The target is a PadR N-terminal domain-containing transcription regulator from Eubacteriales, possibly a single domain of the full protein: MRAQNNFKKGAVEMLLLHLLKEKGDCYGYQMSQLIKNISAGYLIIPEGSMYPALYKLIEKGYITDYKKQVGKRMVRVYYHIEAAGEERLSGLIQEYYETNKKIEKILEFDFCNENAEDEEKEYE

The starting design is a minibinder of 67 residues: GDDDESEKSKVQLFFVQGAIKKFVERRKGKISDKDIEKKSSAIADVFGDDSLYDDLKSMFLKLRDEQ

Predicted structure:
Amino acid sequence: MRAQNNFKKGAVEMLLLHLLKEKGDCYGYQMSQLIKNISAGYLIIPEGSMYPALYKLIEKGYITDYKKQVGKRMVRVYYHIEAAGEERLSGLIQEYYETNKKIEKILEFDFCNENAEDEEKEYE
Amino acid sequence: GDDDESEKSKVQLFFVQGAIKKFVERRKGKISDKDIEKKSSAIADVFGDDSLYDDLKSMFLKLRDEQ
Repeated sequence: MRAQNNFKKGAVEMLLLHLLKEKGDCYGYQMSQLIKNISAGYLIIPEGSMYPALYKLIEKGYITDYKKQVGKRMVRVYYHIEAAGEERLSGLIQEYYETNKKIEKILEFDFCNENAEDEEKEYE
Repeated sequence: GDDDESEKSKVQLFFVQGAIKKFVERRKGKISDKDIEKKSSAIADVFGDDSLYDDLKSMFLKLRDEQ
């Protein structure tokens, strides 16, 4: 059994909640484009992953959805972050900081001193 | 399902990329291959996701080469 890392389990959730808090209400395609733009193309969240994540957030009461008529015959589904979602986001951000601390400790640890001790001149 | 684990992994890498970049820049790329492998393995363990190892190793190597 692997150790549970709460940041991993909540990373997509944090991204979606953060986007709704910072940009306001969005519809699904708009969210996928914003994620792609913010990450300079690195993150592309497919519809098969994004919409199930959004529905789980609705089930937990973190966001709501609503329909908005756009044009004469088109209806879009917008998402709105609720107060419970903002509280969830704060907890997710804290878990991110705790995970980042673990990563920083790993980065600062010197695993391989065998070649770095008296042979430092070789790195010139 | 199984397909959304890859998306979580990519989001995780996006969030940690900055810390790794700052570290490699601070060291001016002075990190050994062995240290990169150990750090990549340890970070993958923090996320509980062994599939991240190759991506993390590639990220370190690329950033080191850019120095």

The site is largely helical and hydrophobic. The binder's first helix lies against target residues Phe7, Lys8, Ala11, Tyr42, Leu43 and Tyr96, while its second covers target residues Ile103, Ile106, Leu107 and Phe111. Binder residues Glu5 and Asp49 form salt bridges with the target's Lys8. All structures and binding effects described here are predicted by computation rather than measured in a laboratory. Each candidate is made from the running best, initially the starting design, and compared with it.

The first candidate is Q12H/R27M. In the binder's first helix, Gln12 rests against target Phe7 and Lys8, while Arg27 has no stable contact. The pair is predicted to be neutral and is not kept. His12 touches the same residues as the glutamine and Met27 finds no partner, so exchanging one polar side chain for another at position 12 seems to add little.

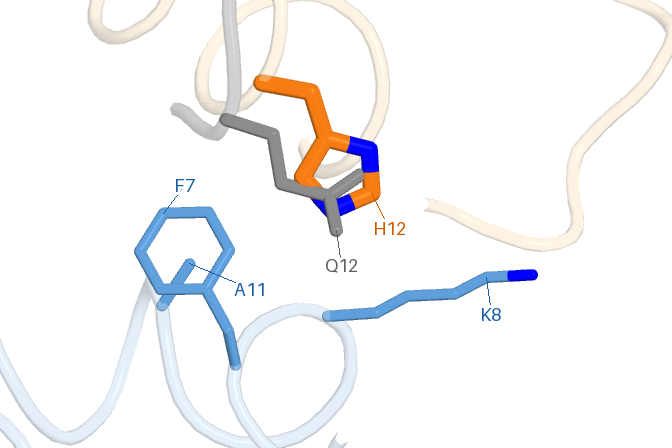
Q12H beside target Phe7, Lys8 and Ala11, with the old side chain in gray, the new one in orange and target residues in blue. These views use one predicted model apiece and draw its polar contacts as dashes; the text counts only contacts that most of the models share.

F14Y/F60V alters two binder rings: Phe14, which lies against target Ser39, Tyr42 and Leu43, and Phe60, which reaches target Leu107 from the third helix. Predicted affinity decreases, and both phenylalanines stay. Tyr14 keeps the same neighbors, but Val60 no longer reaches the target. Either the lost hydrophobic contact or the cost of burying a hydroxyl could be responsible.

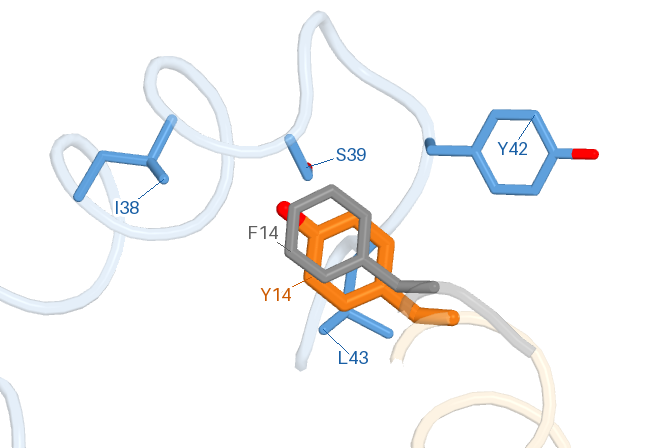
F14Y among target Ile38, Ser39, Tyr42 and Leu43.

In A42V/G48W, the binder residues replaced are Ala42, in the second helix against target Ile106, and Gly48, in a loop that grazes target Arg2 and Lys8. The candidate ranks worse and is dropped. Val42 still meets Ile106, and Trp48 makes no lasting contact. Binder Ile20 gains target Leu107, while binder Val46 loses target Lys102. The valine may shift the helix, or the loop may need glycine's flexibility.

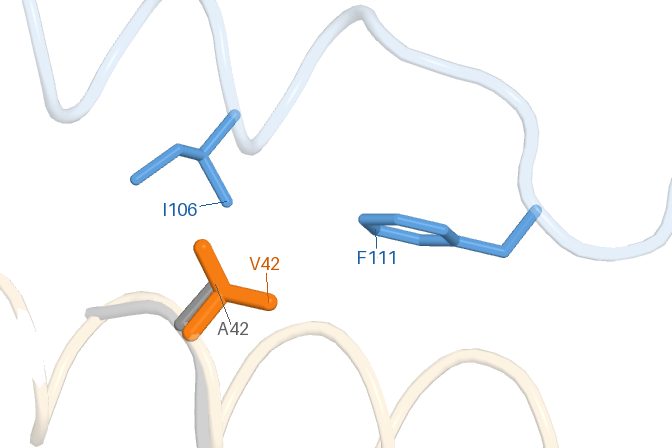
A42V next to target Ile106 and Phe111.

K30A shortens a binder loop lysine that has no steady partner on the target. Predicted affinity is essentially unchanged, so the starting design stands. Ala30 is equally detached, which probably explains the result, although binder Asp35 picks up a contact with target Phe111.

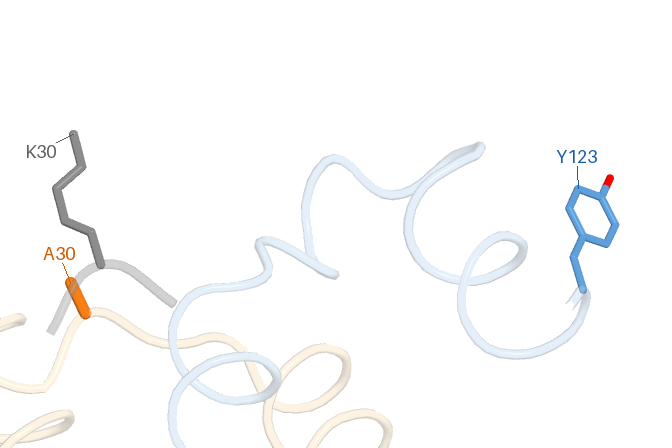
K30A shown with target Tyr123.

K38M/F47Y changes the binder's second helix, where Lys38 touches target Phe111 and Phe47 sits among target Phe7, Thr99 and Ile103. It ranks about the same and is set aside. Met38 retains Phe111, while Tyr47 retains Thr99 and Ile103 but leaves Phe7. Methionine can plausibly stand in for the hydrocarbon stem of lysine, and tyrosine preserves the ring.

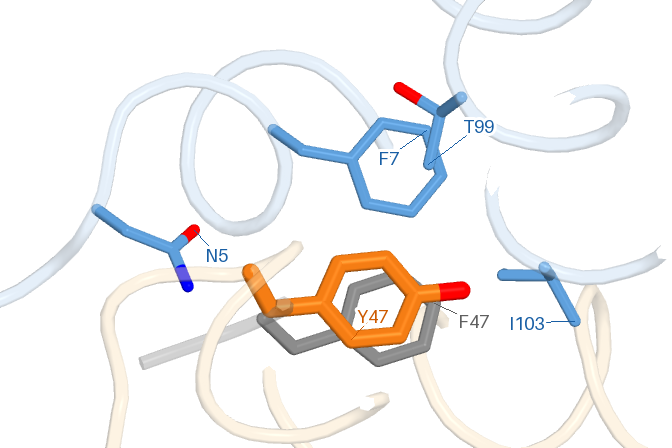
F47Y among target Asn5, Phe7, Thr99 and Ile103.

E7A/Q17R acts on the binder's first helix. Glu7 leans on target Pro46, and Gln17 has no stable contact. Predicted affinity increases, and this candidate becomes the running best. Arg17 lies against target Tyr42 and hydrogen-bonds to it, Ala7 brushes target Val12, Ile45 and Ser49, and the backbone of binder Asp3 gains a hydrogen bond to that serine. Arginine's reach and flat, hydrogen-bonding tip suit a tyrosine, but removing the glutamate may also let the helix settle, so neither substitution can take sole credit.

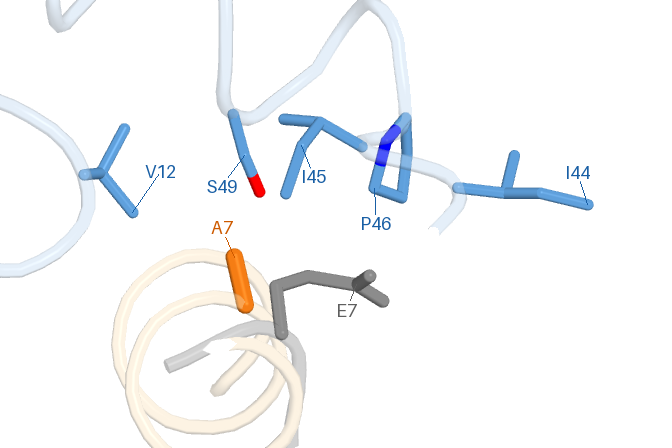
E7A near target Val12, Ile45, Pro46 and Ser49.

F23D puts an acid in place of a first-helix ring that contacts target Leu107. The substitution is predicted to be neutral and is not adopted. Asp23 still touches the leucine, and binder Arg27 now hydrogen-bonds to the target backbone at Leu107 and Glu108. These bonds may offset the loss of hydrophobic surface.

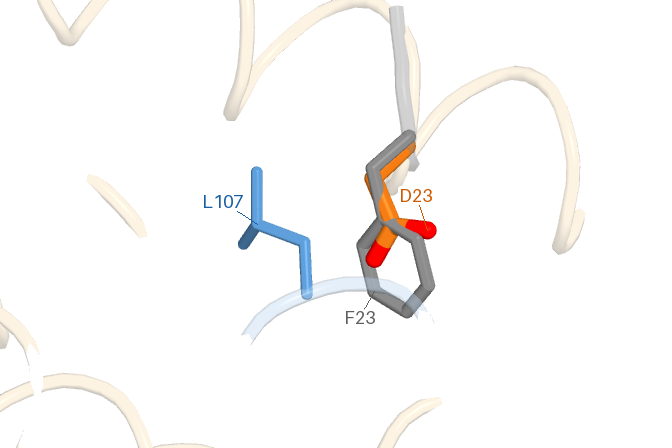
F23D beside target Leu107.

D49N removes the charge from the binder loop aspartate that pairs with target Lys8. The ranking hardly moves, and Asp49 stays. Asn49 has no steady contact, binder Glu5 also loses its bridge to Lys8, and target Ile103 trades binder Phe47 for binder Val46. The salt bridges apparently contribute little net energy, as is common for charges exposed to water.

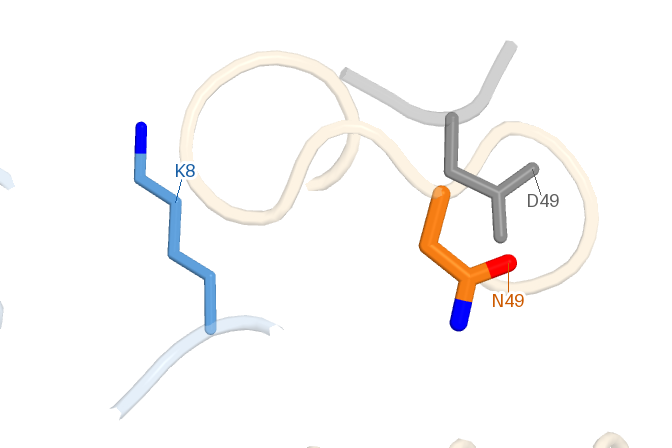
D49N beside target Lys8.

Next comes F15L/D35E. Binder Phe15, in the first helix, contacts target Phe7, Met14 and Tyr96; binder Asp35, in the second, bonds to the backbone of target Phe111 but lies near the like charge of target Asp110. Predicted affinity holds level, leaving the running best as it is. Leu15 keeps both aromatic neighbors but loses Met14, Glu35 gives up the hydrogen bond and approaches target Glu119, and binder Lys39 gains a bond to the backbone of target Ile106. Leucine seems an adequate replacement, while position 35 exchanges one repulsion for another.

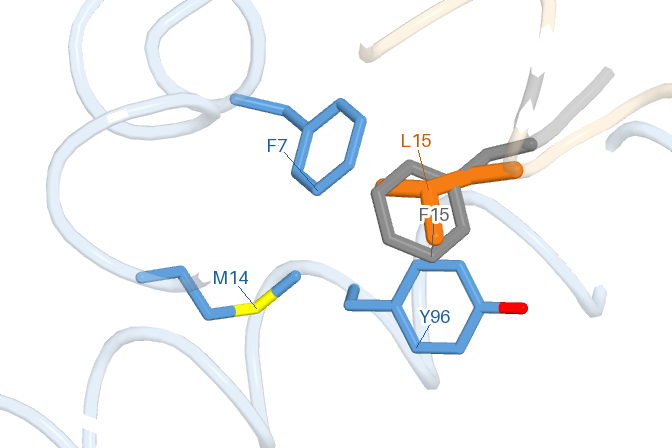
F15L among target Phe7, Met14 and Tyr96.

K38L replaces the binder lysine that rests on target Phe111. This candidate ranks level with the running best and is not retained. Leu38 makes the same contact, as methionine did, suggesting that the positive charge matters little here.

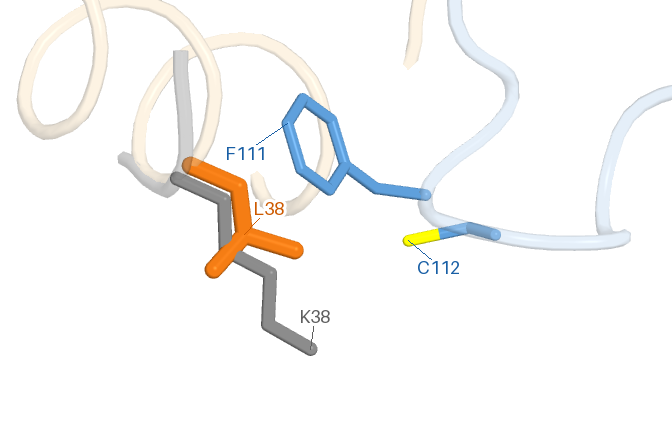
K38L next to target Phe111 and Cys112.

A19P introduces proline into the binder's first helix, where Ala19 only skims target Asn100, Ile103 and Leu107. The predicted effect is neutral, and alanine remains. Pro19 skims the same residues plus target Glu104. Binder Gln12 gains a bond to the backbone of target Lys8, while binder Glu5 and Asp49 lose their salt bridges. Proline usually strains a helix, and the contacts do not explain why it is tolerated.

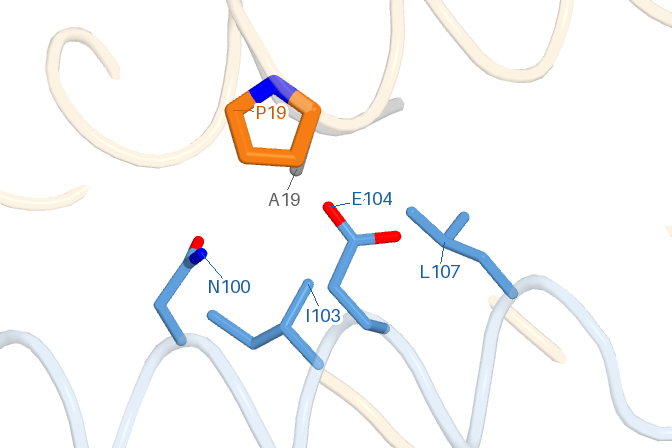
A19P facing target Asn100, Ile103, Glu104 and Leu107.

R26H/R27N replaces adjacent arginines in the binder's first helix. In the running best, Arg26 has only a marginal contact with target Glu108, and Arg27 has none that persists. Predicted affinity stays about the same, so the pair is passed over. Neither new residue engages the target, consistent with a peripheral role for both positions.

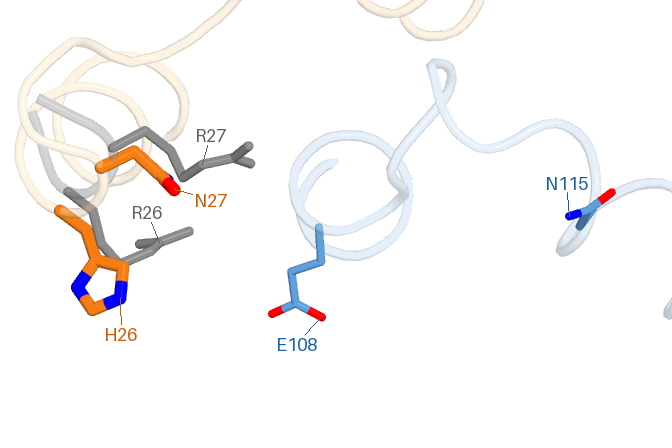
R26H/R27N shown with target Glu108 and Asn115.

K8Q/F15L changes the binder's own Lys8, a first-helix residue lying against target Lys9, together with Phe15, the binder ring on target Phe7, Met14 and Tyr96. The combination is predicted to be beneficial, and both substitutions are carried forward. Gln8 hydrogen-bonds to the target backbone at Lys9, Ala11 and Val12, and nestles against Lys9 and Val12. Leu15 again keeps Phe7 and Tyr96. Binder Val11 also reaches target Val12, and binder Gln12 bonds to the backbone of target Lys8, although binder Glu5 loses its salt bridge. A neutral amide plausibly suits this lysine-bearing stretch better than another positive charge. The earlier neutral result with F15L/D35E fits that reading, but K8Q is not tested alone.

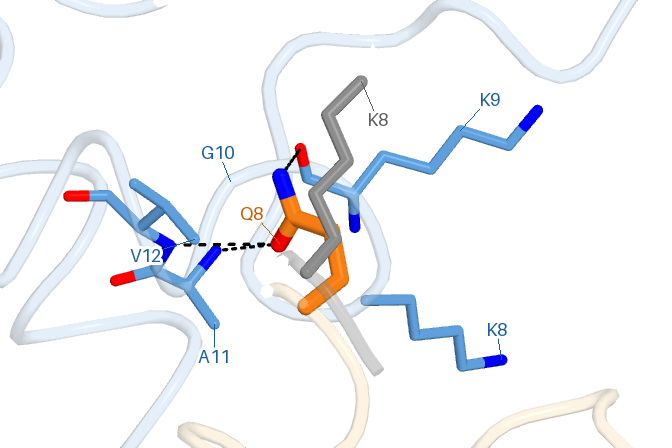
K8Q along the target segment from Lys8 to Val12.

Q12I replaces the binder glutamine that now hydrogen-bonds to the backbone of target Lys8. The candidate ranks better and becomes the running best. Ile12 gives up that bond and fits against target Phe7, Lys8 and Ala11. Elsewhere, binder Asp4 and Glu5 form salt bridges with target Lys56 and Lys8 respectively, binder Phe47 reaches target Lys8, and binder Val16 leaves target Ile103. Since the earlier candidate with histidine here was neutral, the gain probably reflects an aliphatic side chain that better matches this largely nonpolar patch.

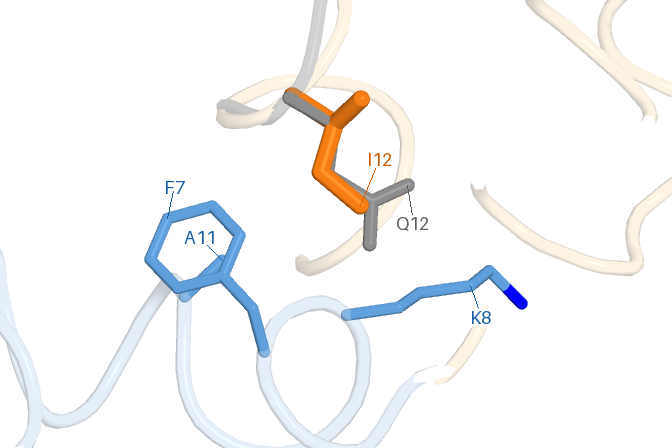
Q12I beside target Phe7, Lys8 and Ala11.

D49Y/F60W enlarges binder Asp49, which touches and pairs with target Lys8, and binder Phe60, which contacts target Leu107. The pair is predicted to be deleterious and is discarded. Tyr49 lies on Lys8 and bonds to its backbone, and Trp60 keeps Leu107. Binder Val11 and Leu15 gain contacts, but binder positions 4, 5 and 49 all lose their salt bridges. Because D49N was neutral, the lost charge at position 49 is unlikely to be the whole explanation; the larger rings may shift how the binder sits.

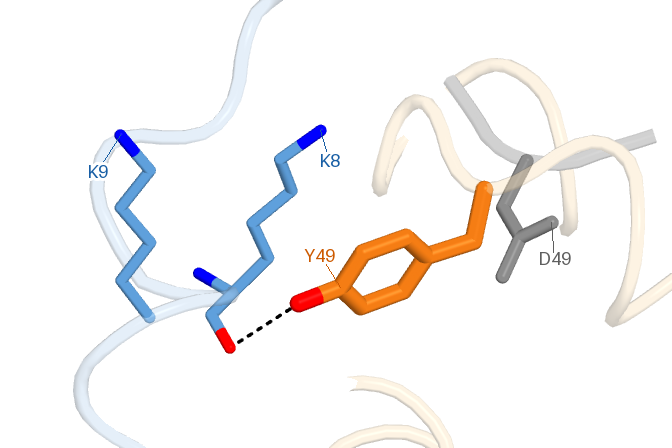
D49Y next to target Lys8 and Lys9.

D35E/K38L combines two second-helix substitutions. At this stage, binder Asp35 lightly touches target Phe109 and Phe111, and binder Lys38 still rests on Phe111. There is no appreciable change in predicted affinity, and neither is kept. Glu35 sits near the like charge of target Asp110, and both Leu38 and binder Lys39 are off Phe111. Binder Phe47 leaves target Lys8, while binder Val16 regains target Ile103. This edge of the interface appears forgiving.

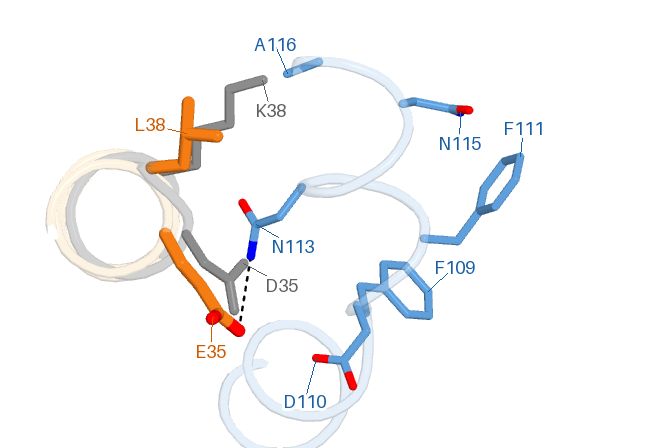
D35E/K38L near target Phe109, Asp110, Phe111 and Asn113.

R17L/I20K alters the binder's first helix, where Arg17 lies against and hydrogen-bonds to target Tyr42, and Ile20 just reaches target Leu107. Predicted affinity decreases sharply, and the candidate is rejected. Leu17 still touches the tyrosine but cannot hydrogen-bond to it, while Lys20 only grazes the leucine. Added contacts from binder Val16 to target Ile103 and from binder Asp35 to target Phe111 do not compensate. The lost bond, a charge in hydrophobic surroundings, or both may account for the drop.

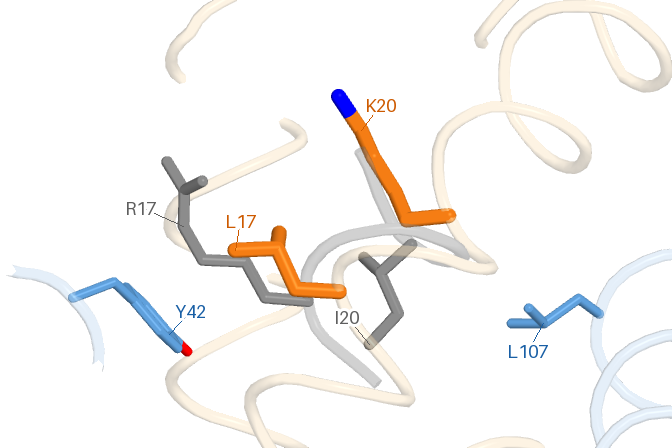
R17L/I20K shown with target Tyr42 and Leu107.

The best design overall carries E7A/K8Q/Q12I/F15L/Q17R, ranks far better than the start and has a confidently predicted interface: GDDDESAQSKVILFLVRGAIKKFVERRKGKISDKDIEKKSSAIADVFGDDSLYDDLKSMFLKLRDEQ

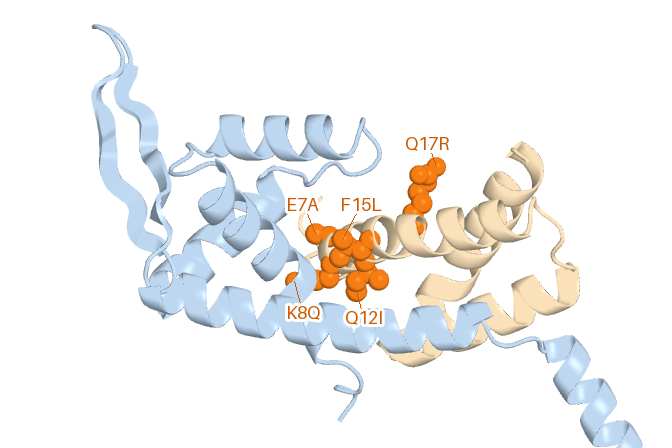
The final complex, with the target in pale blue, the binder in pale orange and the side chains that differ from the start as orange spheres.

For this target, the predictions favor a first helix that combines a hydrophobic face with well-placed hydrogen bonds. Binder Val11, Ile12, Phe14 and Leu15 cover the target surface around Phe7, Ala11, Leu43 and Tyr96, with isoleucine at position 12 the only gain traced to a single substitution. Flanking them, the favored design has a neutral amide at position 8 for the target backbone and an arginine at position 17 for target Tyr42, along with a small residue at position 7. The target's other hydrophobic patch, around Ile103, Ile106 and Leu107, is covered by binder Phe23, Lys39, Ala42, Ile43, Phe47 and Phe60, although position 23 tolerates aspartate.

The substitutions tried at binder positions 26, 27, 30, 35 and 38 make little predicted difference. What the predictions disfavor is known only in pairs: added bulk at 42 and 48, larger aromatic residues at 49 and 60, tyrosine at 14 with valine at 60, and above all leucine at 17 with lysine at 20.